Designing a minibinder against putative 2'-deoxynucleoside 5'-phosphate N-hydrolase 1

Target sequence: MSSELKIYFAGSMRGGRNDIDIYYKIIENLKQYGQVLTEFVGDKTVDCEVAPVLDEISIHDRDVSMLEKCNCVIAEVTQPSLGVGYEIGRAVAMKKPVFCLYRPQQGKLLSAMIRGADNGSTFKVTDYNDVSEVPELLKDYLHLLNSL

Starting binder, 69 residues: SLTKEDKITILAFAIGMQERELENAKAARAEAKDEGDEEAYEYYKDDVDELEDQLEELKDYLEEVLASN

Predicted structure:
């Protein structure tokens, strides 16, 4: 039976079309390795079935449940997000491996709380310039996880 | 590949989250104005402007996805 990796994807909801396109490509690539868990998928369990209405308790509890179930976290950290930061912090406390992808922005710096957490194995931060680089970066990281 | 439904779900979620952030930013801007805090007011005004631009862009994108095959 295919017991696949459960991969939690975290992406900032603070961004424009280009950021959303990048998330699409990352999620599609991750689906090749396992089941992708993300706060974006399925909102049948929330009282509000209308897409624009979001219940804060439901978002939090669902995200935490998915983090508890996941084997690893892939986080796109280019756009600042307290939510993504919180999810990363919770994942670290749960001893989940975390891989952060950052696209350098002119005049901006990634938080030292994220960059400084890089230990080269269970928590890694990798910069990229174009989304075409990401499939290889994900492959390398997921291969690394299998060797731990 | 991602389905049309998956794309709609992701976009709708981002739009919903940004609409909530916009509501909060407008409230913070109003509080800064009432308190006479010009630095905070300008900060939240910029935040509101950015969110309004991003929401317009994402809503246009959602229309594109809805219209696609």
């Amino acid at each position: 039976m295919s017991s696949e990796l459960k991969i939690y994807f975290a992406g900032s909801m603070r961004g424009g079309r280009n950021d959303i396109d990048i998330y699409y490509k990352i999620i599609e690539n991750l689906k090749q390795y396992g089941q992708v868990l993300t706060e974006f998928v399925g909102d049948k369990t929330v009282d509000c079935e209308v897409a624009p209405v979001l219940d804060e308790i439901s978002i939090h509890d669902r995200d935490v449940s998915m983090l508890e179930k996941c084997n690893c976290v892939i986080a796109e950290v280019t756009q600042p997000s307290l939510g993504v930061g919180y999810e990363i912090g919770r994942a670290v406390a749960m001893k989940k491996p975390v891989f952060c992808l950052y696209r350098p922005q002119q005049g901006k710096l990634l938080s030292a709380m994220i960059r400084g957490a890089d230990n080269g194995s269970t928590f890694k931060v990798t910069d990229y310039n174009d989304v075409s680089e990401v499939p290889e970066l994900l492959k390398d990281y997921l291969h690394l996880l299998n060797s731990l | 590949s991602l389905t049309k439904e998956d794309k709609i779900t992701i976009l709708a979620f981002a739009i919903g989250m940004q609409e909530r952030e916009l509501e909060n930013a407008k409230a913070a801007r109003a509080e800064a104005k009432d308190e006479g805090d010009e630095e905070a007011y300008e900060y939240y005004k910029d935040d509101v402007d950015e969110l309004e631009d991003q929401l317009e862009e994402l809503k246009d994108y959602l229309e594109e996805v809805l219209a696609s095959n």

All structures and outcomes here are computed predictions, not measurements, and real binding may differ.

1. Problem: Binder A14 grazes target M13 and I20, while binder Q18 hydrogen-bonds to the backbone of target M13 and G15. Is the A14→F + Q18→Y mutant predicted to out-bind the starting design? Solution: No, it falls far short, and no reliable pose emerges. Two aromatic rings may crowd the target's M13–G16 loop, and tyrosine lacks glutamine's amide, but the effects cannot be separated.

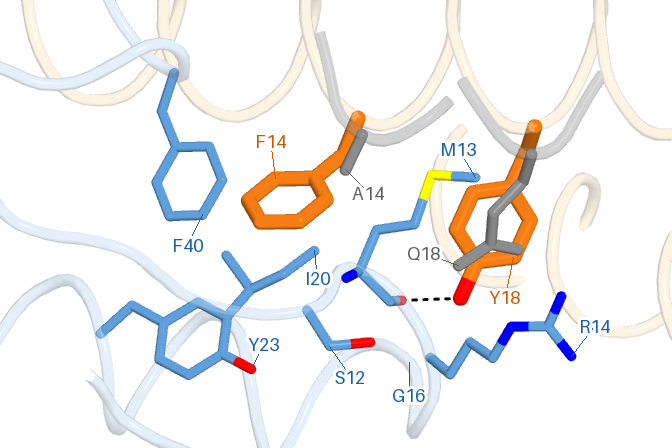
A14→F + Q18→Y near target M13, R14 and I20, with old side chains gray, new ones orange and target residues blue. These views use one predicted model apiece and draw its polar contacts as dashes; only those that persist from model to model count as bonds in the text.

2. Problem: Binder L11, in the first helix, packs against target I20. Categorise the predicted effect of L11→Y: affinity-enhancing, affinity-reducing or affinity-neutral. Solution: Strongly affinity-reducing. The model cannot place this mutant confidently. A long, polar-tipped ring probably fits poorly where leucine meets the target helix.

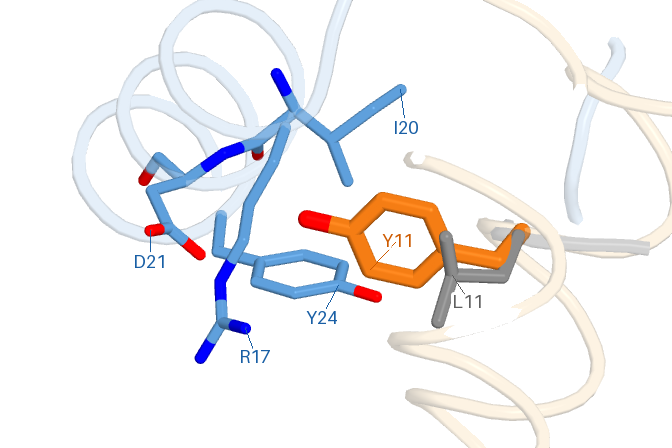
L11→Y overlaid on the earlier pose, near target I20 and Y24.

3. Problem: Binder T9 brushes target F40 and V41. Binder Y61, in the second helix, lies against target R17, D21 and Y24 and hydrogen-bonds to D21. Any predicted binding benefit from T9→Y + Y61→D? Solution: None. The pair is a liability and leaves the pose uncertain. Aspartate would remove the ring's packing and put a negative charge beside target D21, though added bulk at 9 may also hurt.

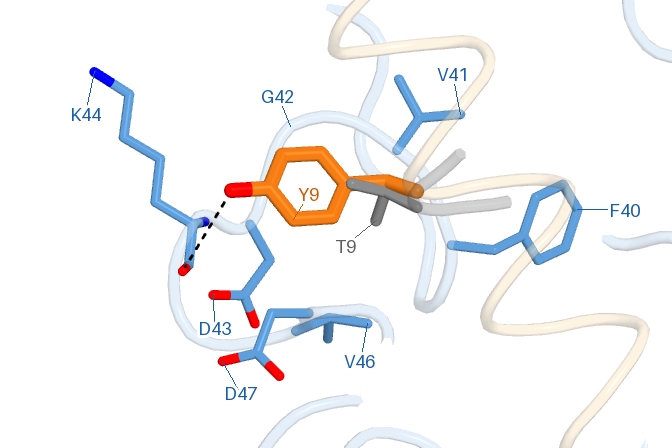
T9→Y near target F40, V41 and K44.

4. Problem: Binder S1 skims target E28, T9 skims target F40 and V41, and L51 rests on target R14. Binder R20 bonds to the backbone of target L54 and forms a salt bridge with target E56. Does S1→G + T9→A + R20→E + L51→I make the modelled binder less effective? Solution: Yes, less effective, with no dependable pose. Charge reversal facing target E56 is a plausible cause, though not an isolated one.

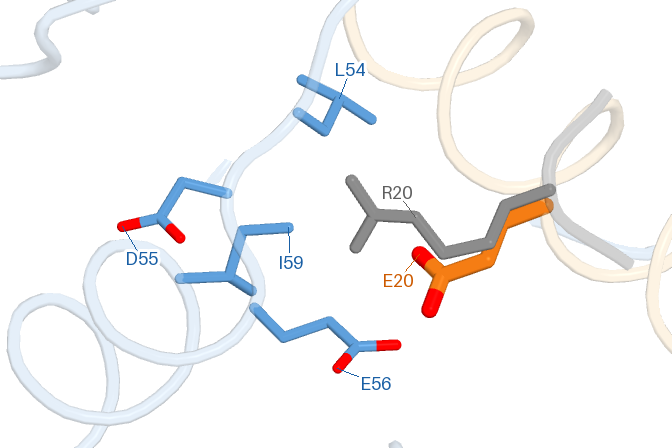
R20→E overlaid on the earlier pose, near target L54 and E56.

5. Problem: Binder F13 packs against target M13, E39, F40 and I59, while binder K59 has no lasting contact. Can F13→Y + K59→R out-bind the starting design in the model? Solution: Yes, it can, and it becomes the current lead. Y13 keeps the packing on target M13, E39 and F40, loses I59, and gains a hydrogen bond to E39. Since binder R59 still has no steady partner, the new hydroxyl is the likelier explanation.

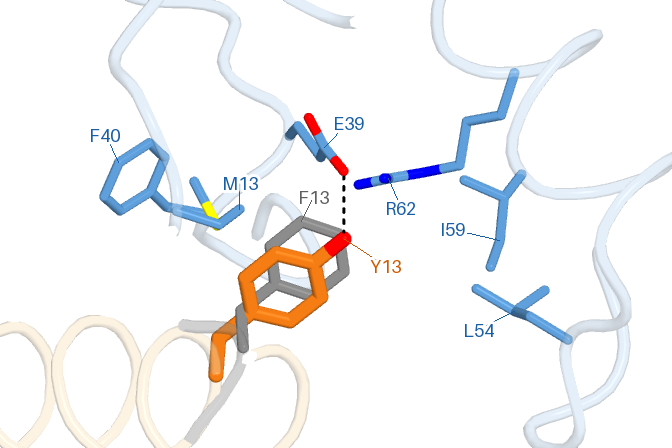
F13→Y among target M13, E39 and F40.

6. Problem: Binder D6 forms salt bridges with target K31 and K44, and binder E21 both packs and pairs with target R14. Is D6→T + E21→N expected to enhance affinity, reduce it or leave it unchanged? Solution: It sharply reduces predicted affinity, and the placement is unreliable. Neutral side chains give up salt bridges at two separate sites, and either loss could matter.

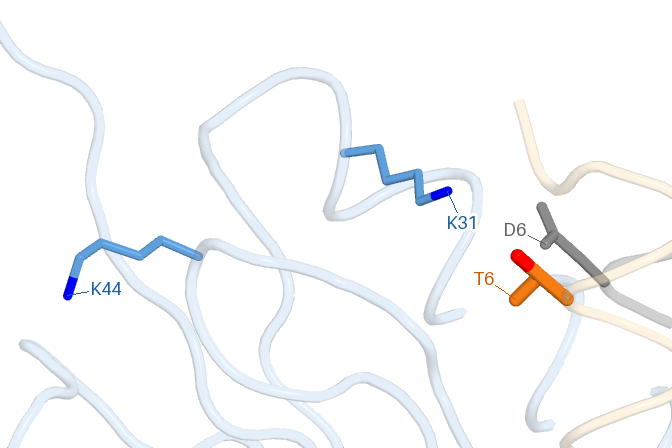
D6→T beside target K31 and K44.

7. Problem: Binder Q54 hydrogen-bonds to the backbone of target R14. Any computed binding benefit from Q54→N? Solution: Yes, a predicted benefit, and this mutant becomes the current lead. N54 keeps the bond and also packs against target G15 and G16. The shorter amide probably lets the helix nestle against these glycines. Elsewhere, binder L2 gains a backbone hydrogen bond with target E28, while binder I10 and L11 reach target I20 and Y24, respectively.

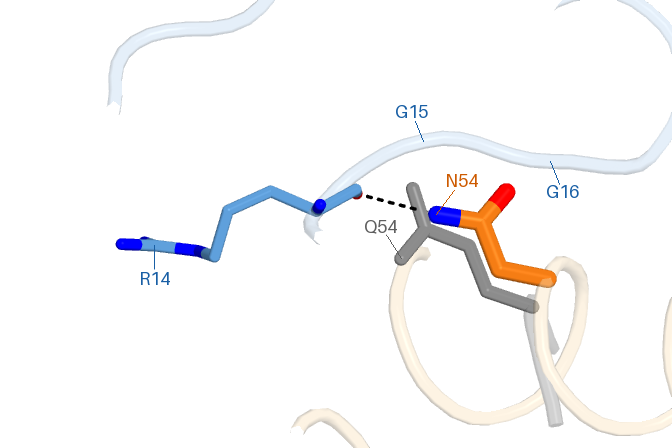
Q54→N beside target R14, G15 and G16.

8. Problem: Binder D47, paired with target R14 at the start, has no consistent contact in the current lead. Does D47→W render the binder less effective in the prediction? Solution: Yes, less effective, even though W47 packs against target R14. The ring may be a poor exchange for a negative charge near that arginine.

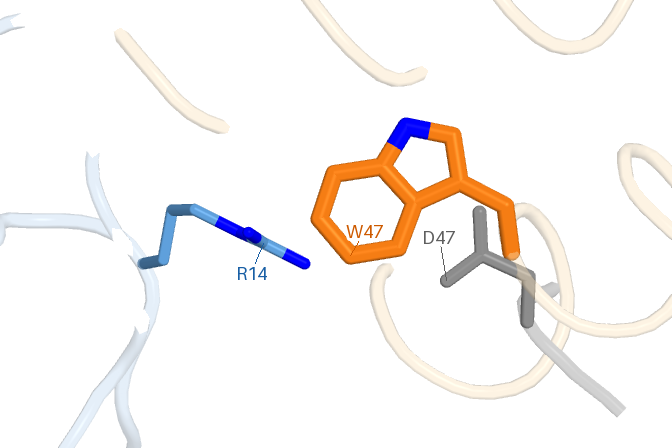
D47→W beside target R14.

9. Problem: Binder Q18 hydrogen-bonds to the backbone of target M13, R14 and G15 and packs on R14. Is Q18→N expected to out-bind the current lead? Solution: No, it roughly ties, and Q18 stays. N18 keeps all but the bond to R14. Binder A14 and M17 gain packing on target I20 and R14, respectively, while binder Y13 loses its packing on target E39. These small shifts may cancel.

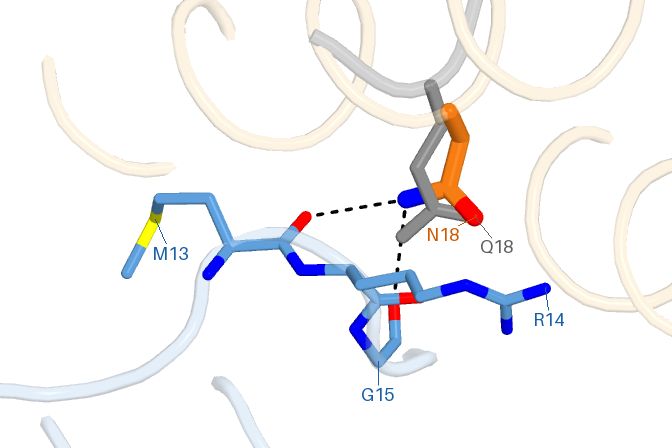
Q18→N beside target M13, R14 and G15.

10. Problem: Binder E5 grazes target K44, L11 lies on target I20 and Y24, A14 meets target M13, and E21 pairs with target R14. Categorise the modelled effect on affinity of E5→D + L11→R + A14→Y + E21→P. Solution: Heavily affinity-reducing, without a trustworthy pose. The suspects include a charge on a hydrophobic patch, a large ring replacing a methyl group, and a proline that removes a salt bridge and may disrupt the helix.

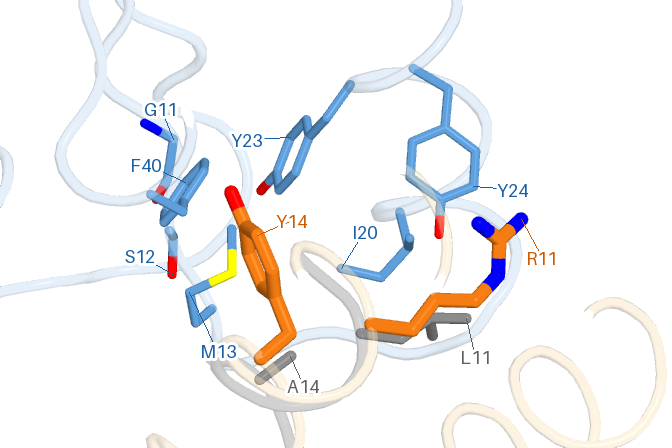
L11→R + A14→Y overlaid on the earlier pose, near target M13, I20 and Y24.

11. Problem: Binder T9 touches target F40, L11 covers target I20 and Y24, Y13 packs on target M13, E39 and F40 and bonds to E39, and E21 pairs with target R14. Any predicted benefit from T9→I + L11→I + Y13→L + E21→Y? Solution: None. It is a severe liability, with no clear docking. Losing the bond to E39 and the salt bridge to R14 could outweigh any extra hydrophobic contact.

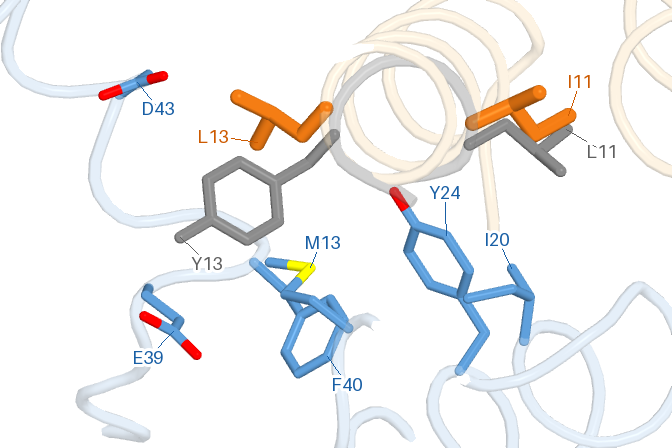
L11→I + Y13→L near target I20, Y24, E39 and F40.

12. Problem: Binder T9 rests on target F40, and Q18 bonds to the target's M13–G15 backbone. Binder E57 packs on target R17 and bonds to its backbone, while binder L58 covers target G16. Does T9→V + Q18→Y + E57→D + L58→N weaken predicted binding? Solution: Yes, greatly, and the pose is unresolved. Q18→Y also features in mutant 1, which suggests a poor fit against the loop, though it is not tested alone.

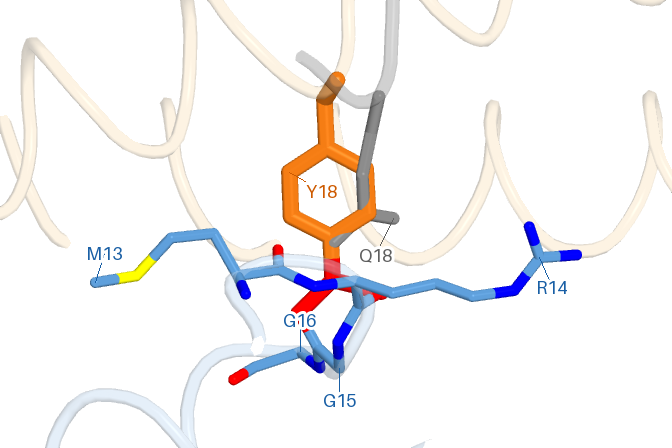
Q18→Y beside target M13, R14, G15 and G16.

13. Problem: Binder L2 packs on target Y24 and I27 and makes a backbone hydrogen bond with target E28. Binder D6 pairs with target K31 and K44, Q18 bonds to the target's M13–G15 backbone, and E21 pairs with target R14. Can L2→K + D6→E + Q18→E + E21→Y beat the current lead's computed binding? Solution: No, it falls well short, with no confident placement. Glutamate cannot donate hydrogen bonds as glutamine does, tyrosine forfeits the salt bridge, and lysine may suit leucine's hydrophobic site poorly.

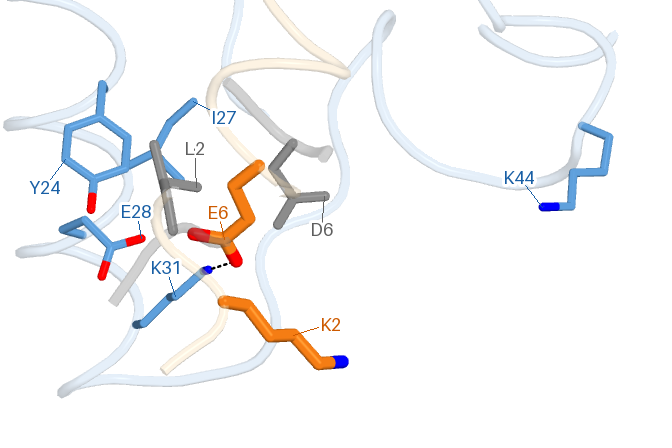
L2→K + D6→E near target Y24, I27, K31 and K44.

14. Problem: Binder D6 pairs with target K31 and K44, and T9 packs on target F40. Binder E57 packs on target R17 and bonds to its backbone, while binder E64 forms a salt bridge with it. Categorise the predicted effect on affinity of D6→Y + T9→S + E57→Q + E64→D. Solution: Affinity-enhancing, and all four carry into the current lead. Y6 trades the salt bridges for packing on target I27, K31 and V41, and S9 shifts to V41. Q57 keeps only the backbone bond, and D64 keeps the salt bridge. Binder L2 exchanges its target I27 contact and E28 bond for packing on K31, and binder M17 reaches target R14. The ring's hydrophobic coverage may explain the gain, but no mutant isolates it.

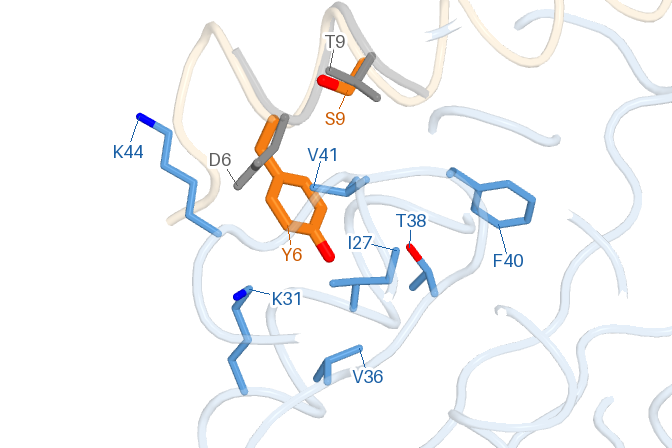
D6→Y + T9→S near target I27, K31, F40 and V41.

15. Problem: Binder M17 packs against target M13 and R14, and binder D47 now forms a salt bridge with R14. Any modelled binding benefit from M17→E + D47→W? Solution: None. It is a major liability. E17 touches only M13, W47 hardly reaches R14, and binder L51 loses its hold on R14. Stripping partners from this arginine probably hurts, in keeping with mutant 8.

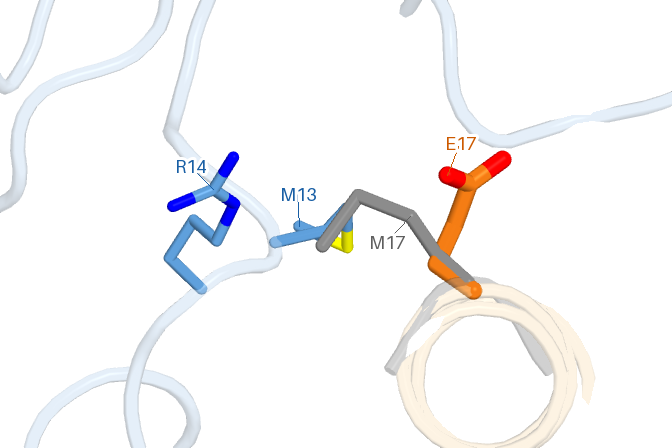
M17→E beside target M13 and R14.

16. Problem: Binder Y6 covers target I27, K31 and V41, Q18 bonds to the target's M13–G15 backbone, and L51 and L58 rest on target R14 and G16, respectively. Is Y6→E + Q18→N + L51→I + L58→V expected to make the binder less effective? Solution: Yes, much less effective. I51 and V58 keep their partners, but E6 only pairs with K31 and N18 bonds only to M13. Binder I10 also loses target I20. A new bond from binder S9 to the backbone of target F40, along with reshuffled contacts at binder S1 and L2, apparently fails to compensate.

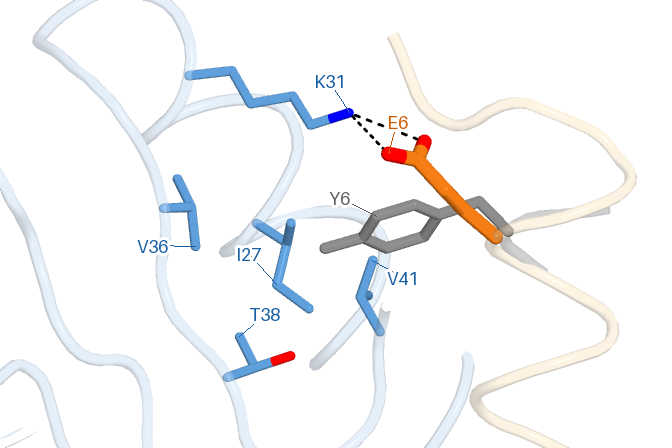
Y6→E near target I27, K31 and V41.

17. Problem: Binder E5 has no persistent contact, and Q18 packs on target R14 and bonds to the target's M13–G15 backbone. Is E5→Q + Q18→N predicted to out-bind the current lead? Solution: No, it falls far short. Q5 merely brushes target E49, and N18 retains only the bond to M13. Binder S1 and L2 lose contacts with target E28, and L2 with Y24, while binder T3 and L58 gain target Y24 and I20, respectively. Because Q18→N alone is about neutral in mutant 9, the drop may depend on E5→Q or the changed background. The contacts do not settle which.

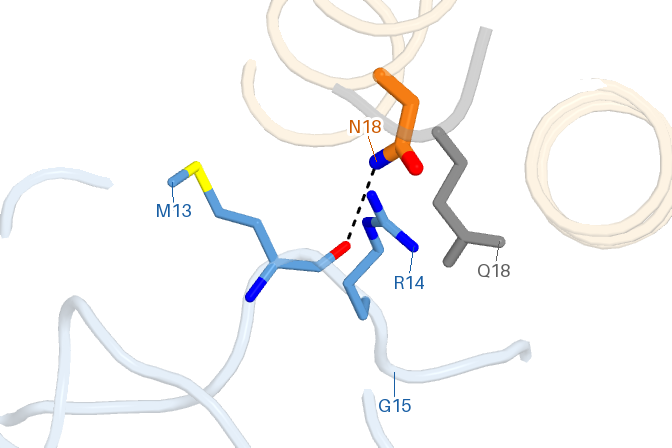
Q18→N beside target M13, R14 and G15.

The best design is mutant 14, which carries D6→Y + T9→S + F13→Y + Q54→N + E57→Q + K59→R + E64→D. It has a confidently modelled interface and is predicted to bind far better than the start.

Final sequence: SLTKEYKISILAYAIGMQERELENAKAARAEAKDEGDEEAYEYYKDDVDELEDNLEQLRDYLEDVLASN

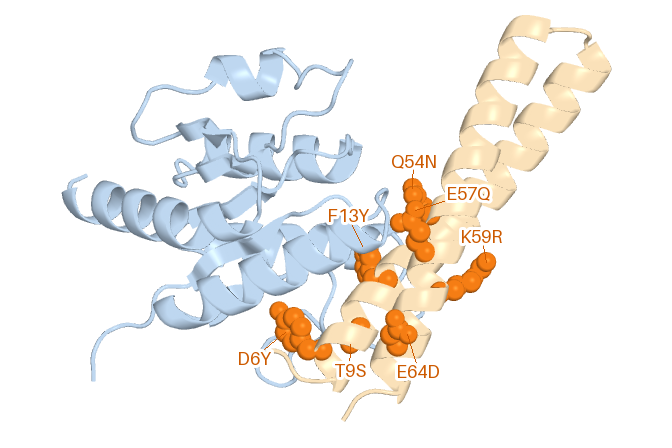
The final complex, with the target pale blue, the binder pale orange and side chains that differ from the start as orange spheres.

Along the target's M13–G16 loop, the predictions favor amides that bond to the backbone: asparagine at binder 54 and glutamine at 18, where asparagine ties once but is twice part of a large loss. They also favor surrounding target R14 with acidic binder E21 and D47 and hydrophobic M17 and L51. Target R17 takes a backbone bond from binder Q57 and a salt bridge from D64.

Against target I20, Y24 and F40, the favored designs keep aliphatic binder I10 and L11, with a small A14 beside target M13. Tyrosine appears to suit binder 13 and 61, where it both packs and bonds to target E39 and D21, respectively, and binder 6, where it covers target I27, K31 and V41.

The clearest substitutions to avoid are tyrosine at binder 11 and tryptophan at 47, each predicted to weaken binding on its own. On evidence from combined substitutions only, the predictions also disfavor rings at binder 14 or 18, loss of the acid at 21, and acids at 17, 20 or 61.